# Minibinder edits against an Activator of Hsp90 ATPase homologue 1/2-like protein

The target was an Activator of Hsp90 ATPase homologue 1/2-like C-terminal domain-containing protein.

Target sequence: MTTNTLIAELRKQEIIMTRVFDTPRELVFDVYTDPDRIPLWWGPKILTTTVDQMDVRPGGIWRLIQHDPDGNEYGFHGVYHAVEPPERFVYTFEFEGMPGHVLLETVTFDERDGRTKMTVQSVFQSVEDRDGMLASMVDAGADEIWDRFAELLQAIHTA

Starting minibinder: SEFSKLLKAIEKIAKKHGSSQGGFSLMFAPRFGSEEAVKRFVERAKNLSSEEFKKFIEELAKKR

Here is the predicted structure of the unmutated complex.
Amino acid sequence: MTTNTLIAELRKQEIIMTRVFDTPRELVFDVYTDPDRIPLWWGPKILTTTVDQMDVRPGGIWRLIQHDPDGNEYGFHGVYHAVEPPERFVYTFEFEGMPGHVLLETVTFDERDGRTKMTVQSVFQSVEDRDGMLASMVDAGADEIWDRFAELLQAIHTA
Amino acid sequence: SEFSKLLKAIEKIAKKHGSSQGGFSLMFAPRFGSEEAVKRFVERAKNLSSEEFKKFIEELAKKR
Repeated sequence: MTTNTLIAELRKQEIIMTRVFDTPRELVFDVYTDPDRIPLWWGPKILTTTVDQMDVRPGGIWRLIQHDPDGNEYGFHGVYHAVEPPERFVYTFEFEGMPGHVLLETVTFDERDGRTKMTVQSVFQSVEDRDGMLASMVDAGADEIWDRFAELLQAIHTA
Repeated sequence: SEFSKLLKAIEKIAKKHGSSQGGFSLMFAPRFGSEEAVKRFVERAKNLSSEEFKKFIEELAKKR
């Protein structure tokens, strides 16, 4: 297992994250896009995630809902623009608590020797929005989501 | 719960500074941070003016 690598050049409206998983990319793609598995990895363990809608095709809508321990809801949604299994998809991402602040994510998977390099490019509407997202990732919690994802991949792969 | 109280505090801080002030980072901190990291973020941010808050976020982003 490896950790995340982040690239966020000063004054650019993007974040590029890479991570390597010890599984073939077909499995990585399938788990990333499986609504039944989203609750197992999408978010920190202290929050519960449910899927409202997840139509994984170009033009399809997705909406996920996180619940805190008291049951308060935080909604996220977007639209898929490209779905090219097993190597690539593109979607928009909007937090409903910050309406009108949309980012575009491009996810690619490159496989070598049974391992998958995932690259996530996030493009923001402004440097301010990018800096806000990047600042939220600074205190080491950013890896919990991808650690949960990696553990899930490994459990499925070795089952 | 304490975490739910932290999220409510985040909402208040984000509302105080608006969307243009990096409220984006406070609303996303629960997605990317542990409870303890979110608590530290809130404690550091809760009494800042909007100008101080913007500078705080910019400085955190530079450290990445």

All complex structures, and all effects on binding judged from them, were computed rather than measured.

Candidate 1. The binder bearing phenylalanine in place of Ser4 and serine in place of Ala37 was predicted to fall far short of the starting design, which remained the current lead. Ser4, in the binder's first helix, had hydrogen-bonded to target Asp68 and Asp70, while Ala37, in the third, had rested on target Asp139. The variant had no reliable pose. A ring may have crowded the aspartates, but the edits could not be judged separately.

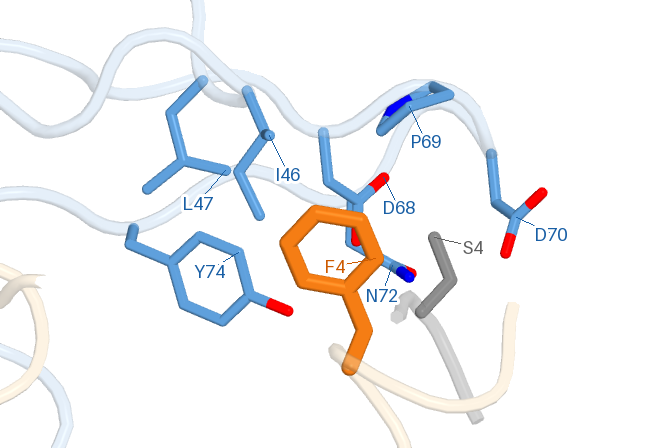
Phenylalanine in place of Ser4 near target Asp68 and Asp70, with the old side chain gray, the new one orange and target residues blue. These views use one predicted model apiece and draw its polar contacts as dashes; the discussion ignores those that don't recur across predictions.

Candidate 2. Glutamine in place of Phe32 brought a predicted loss in complex formation. From the binder's second helix, the phenylalanine had lain against target Met133, Ser136 and Met137. Glutamine only grazed them, and binder Phe24 also lost target Phe124 and Met133. A polar amide was probably a poor substitute for a ring on this methionine-rich surface.

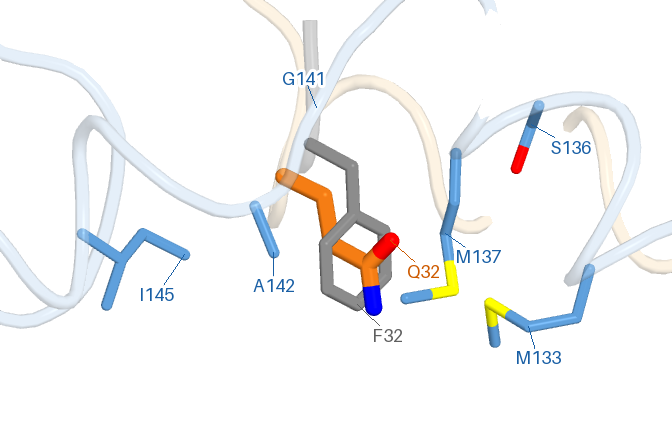
Glutamine in place of Phe32, with target Met133, Ser136, Met137 and Ile145.

Candidate 3. With asparagine in place of Glu11 and tryptophan in place of Phe28, the binder was expected to bind far worse. Glu11 had only brushed target Tyr74, whereas Phe28 had sat among target Phe76, Phe93, Phe95 and Met133. No convincing complex emerged. The larger indole may have overfilled that hydrophobic site, though it was not tested alone.

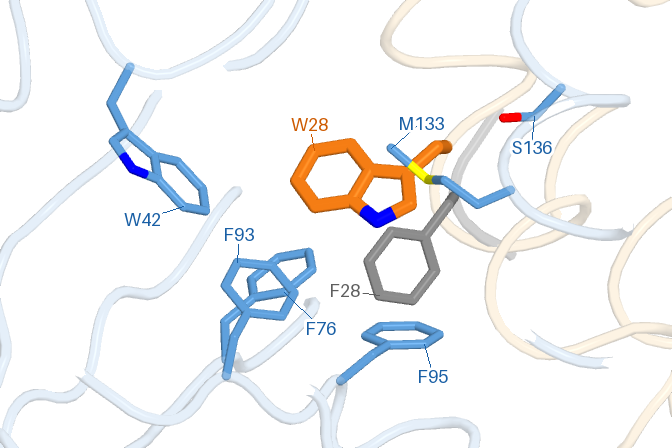
Tryptophan in place of Phe28, with target Phe76, Phe93, Phe95 and Met133.

Candidate 4. The variant with aspartate in place of Pro30 and leucine in place of Arg31, set against the current lead, was a far weaker predicted binder. In the second helix, Pro30 had scarcely reached target Pro44, and Arg31 had leaned on target Trp42. The variant could not be placed with confidence. Adding an acid near hydrophobic surface and removing a long cation from beside a tryptophan were both possible causes.

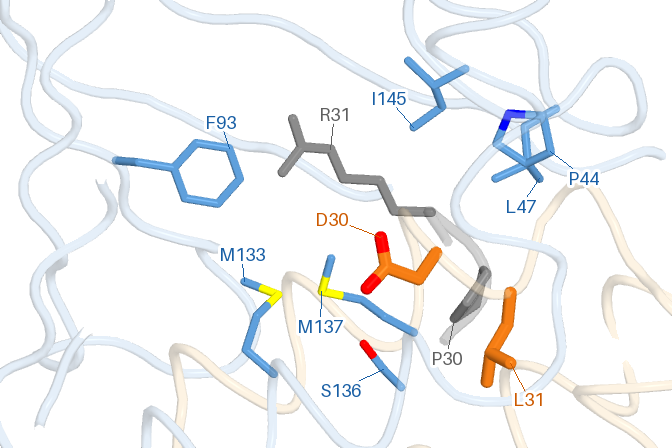
Leucine in place of Arg31 and aspartate in place of Pro30, laid onto the earlier pose near target Pro44, Phe93 and Ile145.

Candidate 5. The binder bearing lysine in place of Gln21 and aspartate in place of Arg31 was predicted to underperform the current lead by a wide margin. Gln21 had made only glancing contact with target Glu128, and the pose became uncertain. Short, negative aspartate would be unlikely to reproduce arginine's contact with target Trp42, although the lysine may also have contributed.

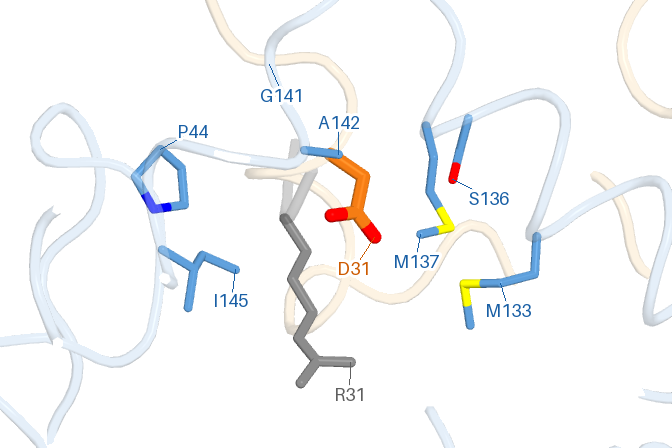
Aspartate in place of Arg31, laid onto the earlier pose near target Pro44, Met137 and Ile145.

Candidate 6. Tyrosine in place of both Ser1 and Ser25 had a predicted consequence for complex formation: a loss. Tyr1 kept the serine's contact with target Pro69 and its backbone hydrogen bond to target Asp70. Ser25 had touched target Gly132, while Tyr25 reached target Ala135 and Ser136 and hydrogen-bonded to target Asp139. However, binder Ser4 lost a hydrogen bond to target Asp70, binder Phe32 left target Met133, and binder Ile57 left target Ala135. The added bulk may have displaced more useful contacts than it made.

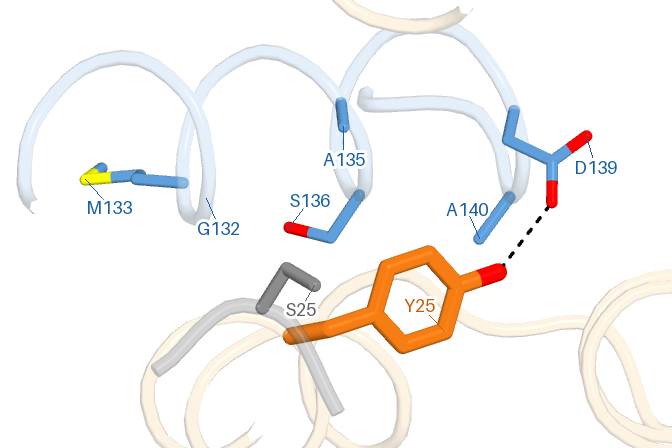
Tyrosine in place of Ser25, with target Gly132, Ala135, Ser136 and Asp139.

Candidate 7. With lysine in place of Arg31 and isoleucine in place of Glu35, modelled binding was far worse. Glu35, in the third helix, had been only marginally in touch with target Ile46, and the variant found no dependable pose. Lysine kept the positive charge, so arginine's flat guanidinium group may have mattered beside target Trp42. The isoleucine could also have been responsible.

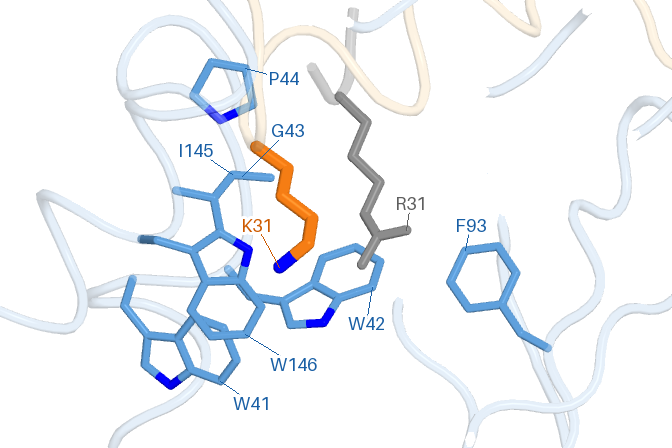
Lysine in place of Arg31, laid onto the earlier pose near target Trp42, Phe93 and Trp146.

Candidate 8. The variant with lysine in place of Phe24 and tyrosine in place of Phe41 was a much weaker predicted binder than the current lead. Phe24 had nestled against target Met98, His101, Leu103, Phe124 and Met133, while Phe41 had just skimmed target Ala135. No trustworthy complex was obtained. Lysine may have fitted the site poorly, but the pair did not show which edit was at fault.

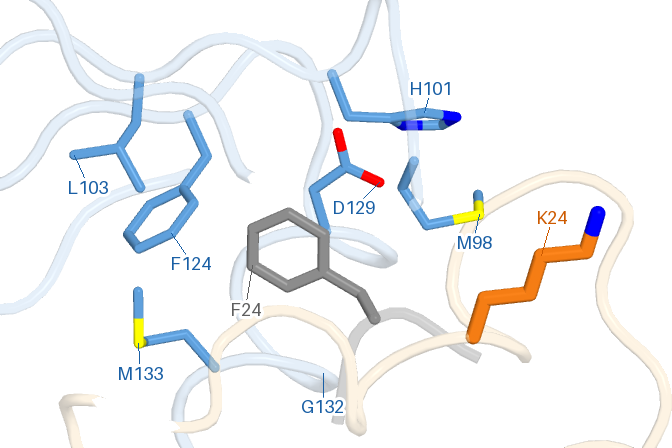
Lysine in place of Phe24, with target Met98, His101, Leu103, Phe124 and Met133.

Candidate 9. The binder bearing only tyrosine in place of Ser4 was predicted to perform far below the current lead. Serine had fitted closely against target Asp68 and Asp70, and with tyrosine there was no credible pose. This single edit suggested that the site had no room for a ring, even one carrying a hydroxyl.

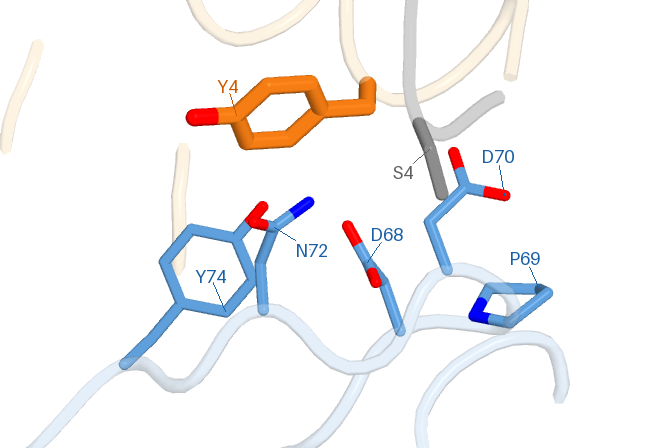
Tyrosine in place of Ser4, with target Asp68, Pro69 and Asp70.

Candidate 10. Glutamate in place of Phe32, together with aspartate in place of Glu35, produced a large predicted loss in complex formation. The pose was left unresolved. Shortening Glu35 altered a residue that hardly met target Ile46, so the likelier cause was a charge where the ring had covered target Met133 and Met137. That reading agreed with the glutamine result at position 32.

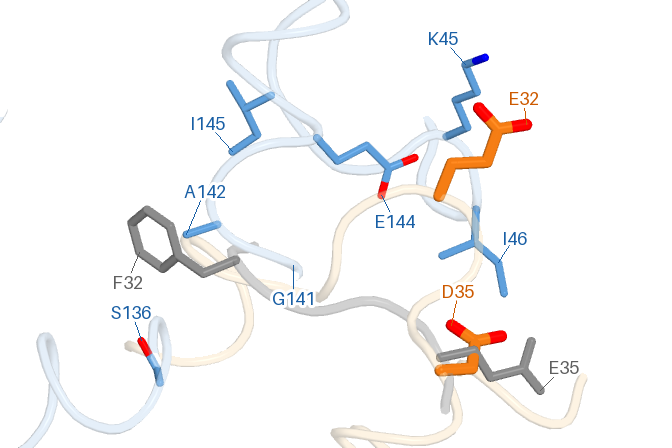
Glutamate in place of Phe32 and aspartate in place of Glu35, laid onto the earlier pose near target Ile46, Ser136 and Ile145.

Candidate 11. With valine in place of Ser4, the binder was expected to bind worse. Valine still touched target Asp68 and Asp70, without the serine's hydrogen bonds. Binder Leu7 lost target Asp68, and farther away binder Phe24 lost target Phe124 and binder Phe32 lost target Ser136. Even a small branched side chain may have been bulky enough to shift the binder.

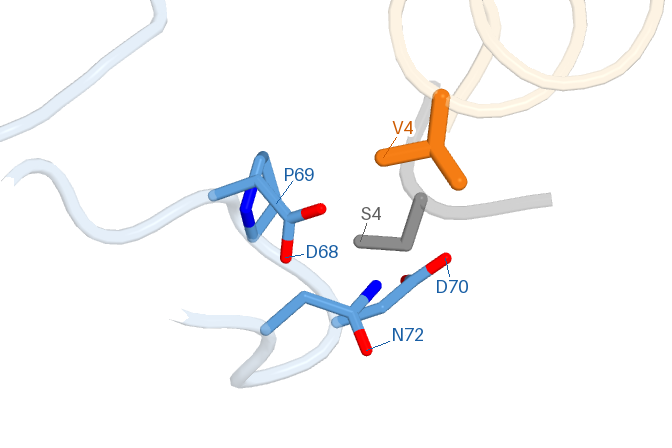
Valine in place of Ser4, with target Asp68, Asp70 and Asn72.

Candidate 12. The variant with threonine in place of Phe28 and aspartate in place of Arg64, compared with the current lead, was a far weaker binder in the prediction. It had no well-defined pose. Threonine would probably underfill the space by target Phe76, Phe93 and Phe95. At the binder's C-terminus, aspartate lacked the long chain that arginine had laid on target Leu6, Leu134 and Val138. Either edit could have caused the drop.

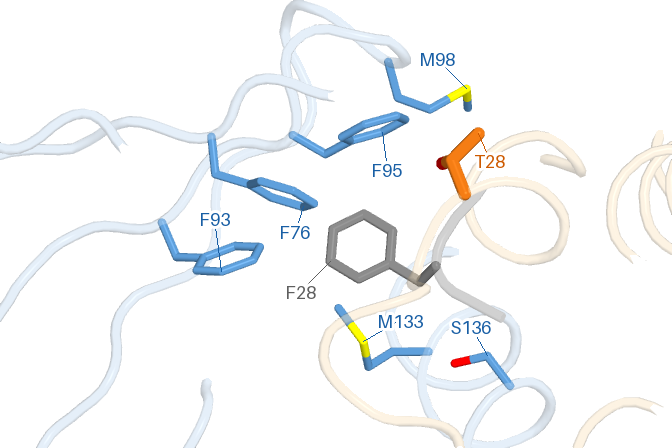
Threonine in place of Phe28, with target Phe76, Phe93, Phe95 and Met133.

Candidate 13. The binder bearing alanine in place of Ser1 and tyrosine in place of Phe24 was predicted to trail the current lead badly, and no reliable complex formed. Ser1 had bonded to target Asp70 through its backbone, which alanine could also do. Suspicion therefore fell on the tyrosine, whose hydroxyl may have lacked room near target Leu103 and Phe124, though it was not isolated.

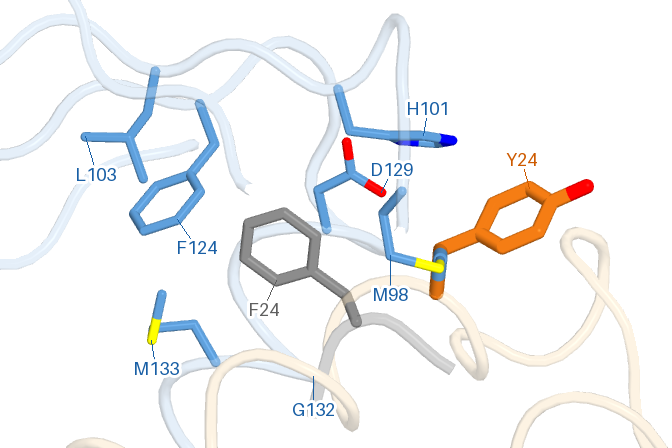
Tyrosine in place of Phe24, with target Met98, Leu103, Phe124 and Met133.

Candidate 14. Leucine in place of Pro30 gave a large predicted gain in complex formation, and this variant became the current lead. Proline had barely met target Pro44. Leucine settled against target Tyr74, Phe76 and Phe95, and its backbone hydrogen-bonded to target Gln66. Binder Leu26 gained target Phe95 and binder Met27 gained target Phe93, while a few contacts lapsed, including a hydrogen bond from binder Ser4 to target Asp70. Leucine probably both covered the aromatic patch and, without proline's backbone constraint, let the second helix seat better.

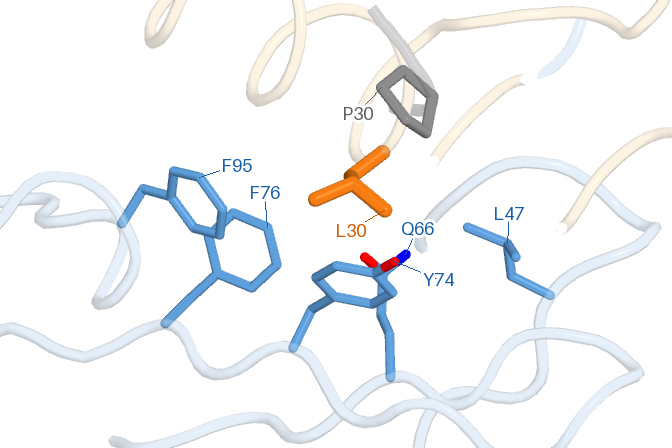
Leucine in place of Pro30, with target Gln66, Tyr74, Phe76 and Phe95.

Candidate 15. With tyrosine in place of Gly23 and glutamate in place of Phe24, the binder was expected to bind better, and both edits joined Leu30 in the current lead. Tyr23 rested on target Met98, which glycine had hardly reached. Glu24 kept contact with target Met98, Phe124, Asp129 and Gly132 but gave up His101, Leu103 and Met133, and its charge lay close to the like charge of Asp129. Binder Gln21 gained a hydrogen bond to the backbone of target Glu128, and binder Ser25 one to target Ser136. The new ring and bonds may have offset the repulsion, but neither edit could be credited alone.

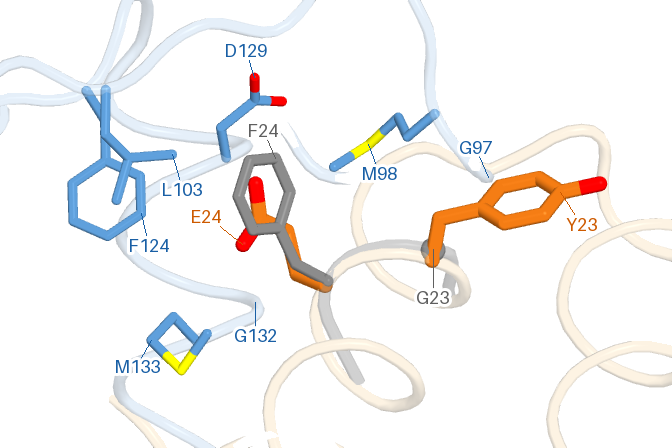
Glutamate in place of Phe24 and tyrosine in place of Gly23, with target Met98, Phe124 and Asp129.

Candidate 16. The variant with isoleucine in place of Met27 and threonine in place of Ser34 was a stronger predicted binder than the current lead, and replaced it. Ile27 touched target Phe93, Phe95 and Met133, just as methionine had. In the loop after the second helix, Thr34 reached target Glu144, where serine had made no lasting contact. Binder Phe32 gained target Ala142 and lost target Met133, and the bond from binder Ser25 to target Ser136 disappeared. A less flexible side chain at 27, the new loop contact, or both may have helped.

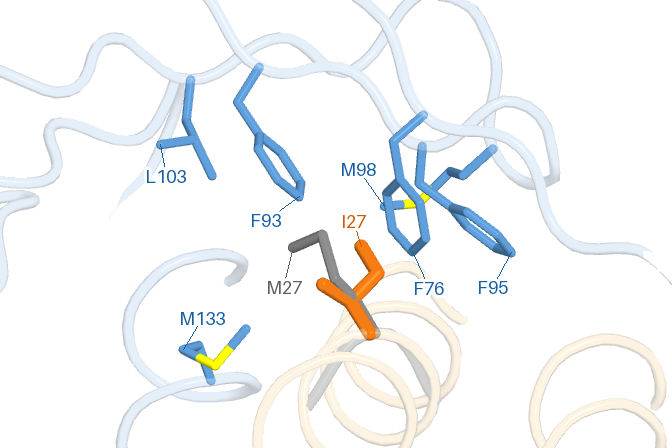
Isoleucine in place of Met27, with target Phe93, Phe95 and Met133.

Candidate 17. The binder bearing alanine in place of Ser4 was predicted to perform much like the current lead, and the serine was kept. Alanine stayed against target Asp68 and Asp70 without hydrogen-bonding to either. Taken with the valine and tyrosine results on the starting design, this suggested that small size mattered more here than the hydroxyl.

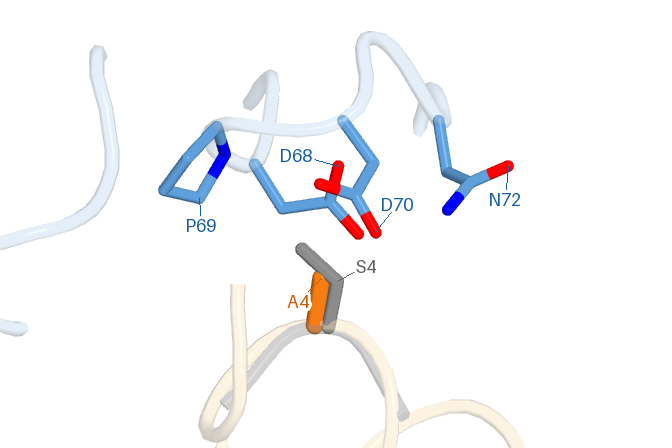
Alanine in place of Ser4, with target Asp68, Pro69 and Asp70.

Candidate 18. Leucine in place of Phe41 and arginine in place of Lys63 led to a large predicted loss in complex formation. Leu41 sat on target Ser136, which phenylalanine had only grazed, while Arg63 lost the lysine's faint touch on target Val138. Elsewhere, binder Ser4, Gln21 and Ala61 lost packing against target Asp68, Gly132 and Leu134, respectively. These modest changes did not explain so large a drop. Phe41 may have supported the binder's own fold.

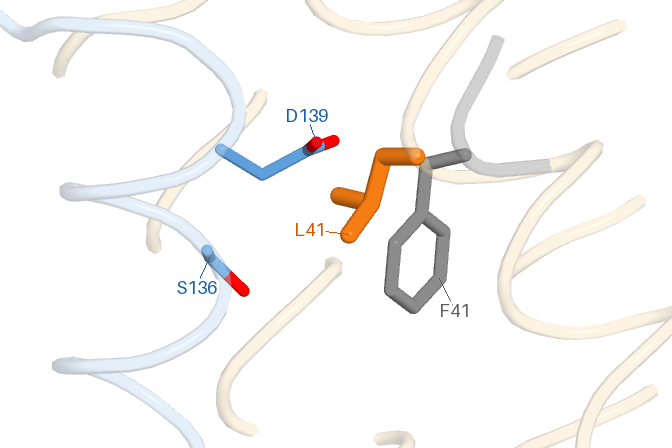
Leucine in place of Phe41, with target Ser136 and Asp139.

Candidate 19. With glutamate in place of Gln21 and phenylalanine in place of Glu24, modelled binding was worse, and neither edit was kept. The restored Phe24 regained target His101 and removed the like-charge pairing with target Asp129. Glu21, however, lost the glutamine's hydrogen bond to the backbone of target Glu128 and its contact with target Gly132. Binder Thr34 also left target Glu144. Trading a hydrogen-bond donor for an acid beside Glu128 may have outweighed any benefit of the ring, though the edits were not separated.

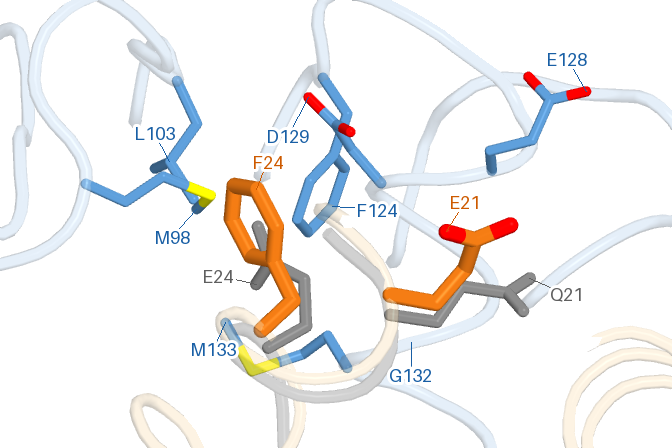
Phenylalanine in place of Glu24 and glutamate in place of Gln21, with target Met98, Phe124, Glu128 and Asp129.

The best design overall was candidate 16, carrying Tyr23, Glu24, Ile27, Leu30 and Thr34. It had a confidently modelled interface and was predicted to bind far better than the starting design.

Final minibinder: SEFSKLLKAIEKIAKKHGSSQGYESLIFALRFGTEEAVKRFVERAKNLSSEEFKKFIEELAKKR

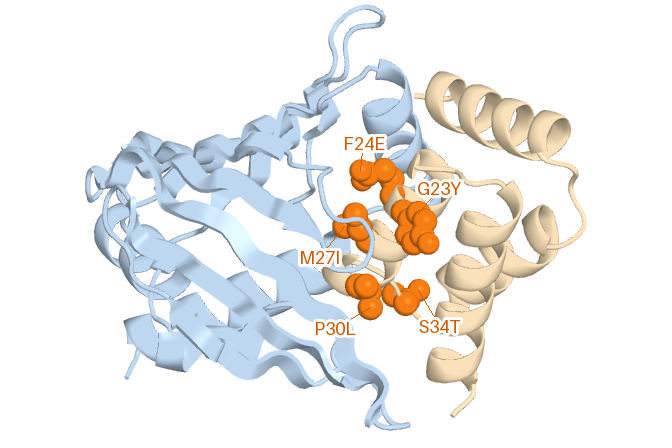
The whole final complex, with the target pale blue, the binder pale orange and side chains that differ from the start as orange spheres.

The predictions favored a binder whose second helix laid hydrophobic side chains across the target's aromatic strands and neighboring methionines. Leucine at binder position 30, against target Tyr74, Phe76 and Phe95, was the clearest single gain. Binder Leu26 and Ile27 extended that cover, and binder Phe28 and Phe32 lay along the target surface from Met133 to Ile145. Binder Arg31 rested on target Trp42 and Phe93 and formed a salt bridge with target Glu105. Every variant that replaced it fared far worse, although each carried a second edit.

Around that core, the predictions favored serine or alanine at binder position 4 and a hydrogen-bonding glutamine at 21. Tyr23 and Glu24 were favored as a pair, with no evidence that the acid helped by itself. In the final model, binder Arg40 and Arg44 paired with target Asp139, and binder Ile57, Leu60, Ala61 and Arg64 lined the target helix from Asp131 to Asp139.

The predictions disfavored branched or aromatic side chains at binder position 4 and polar ones at 32. On the weaker evidence of paired edits, they also argued against changing the size of Phe28, placing lysine or tyrosine at 24, putting an acid at 21 or replacing Phe41.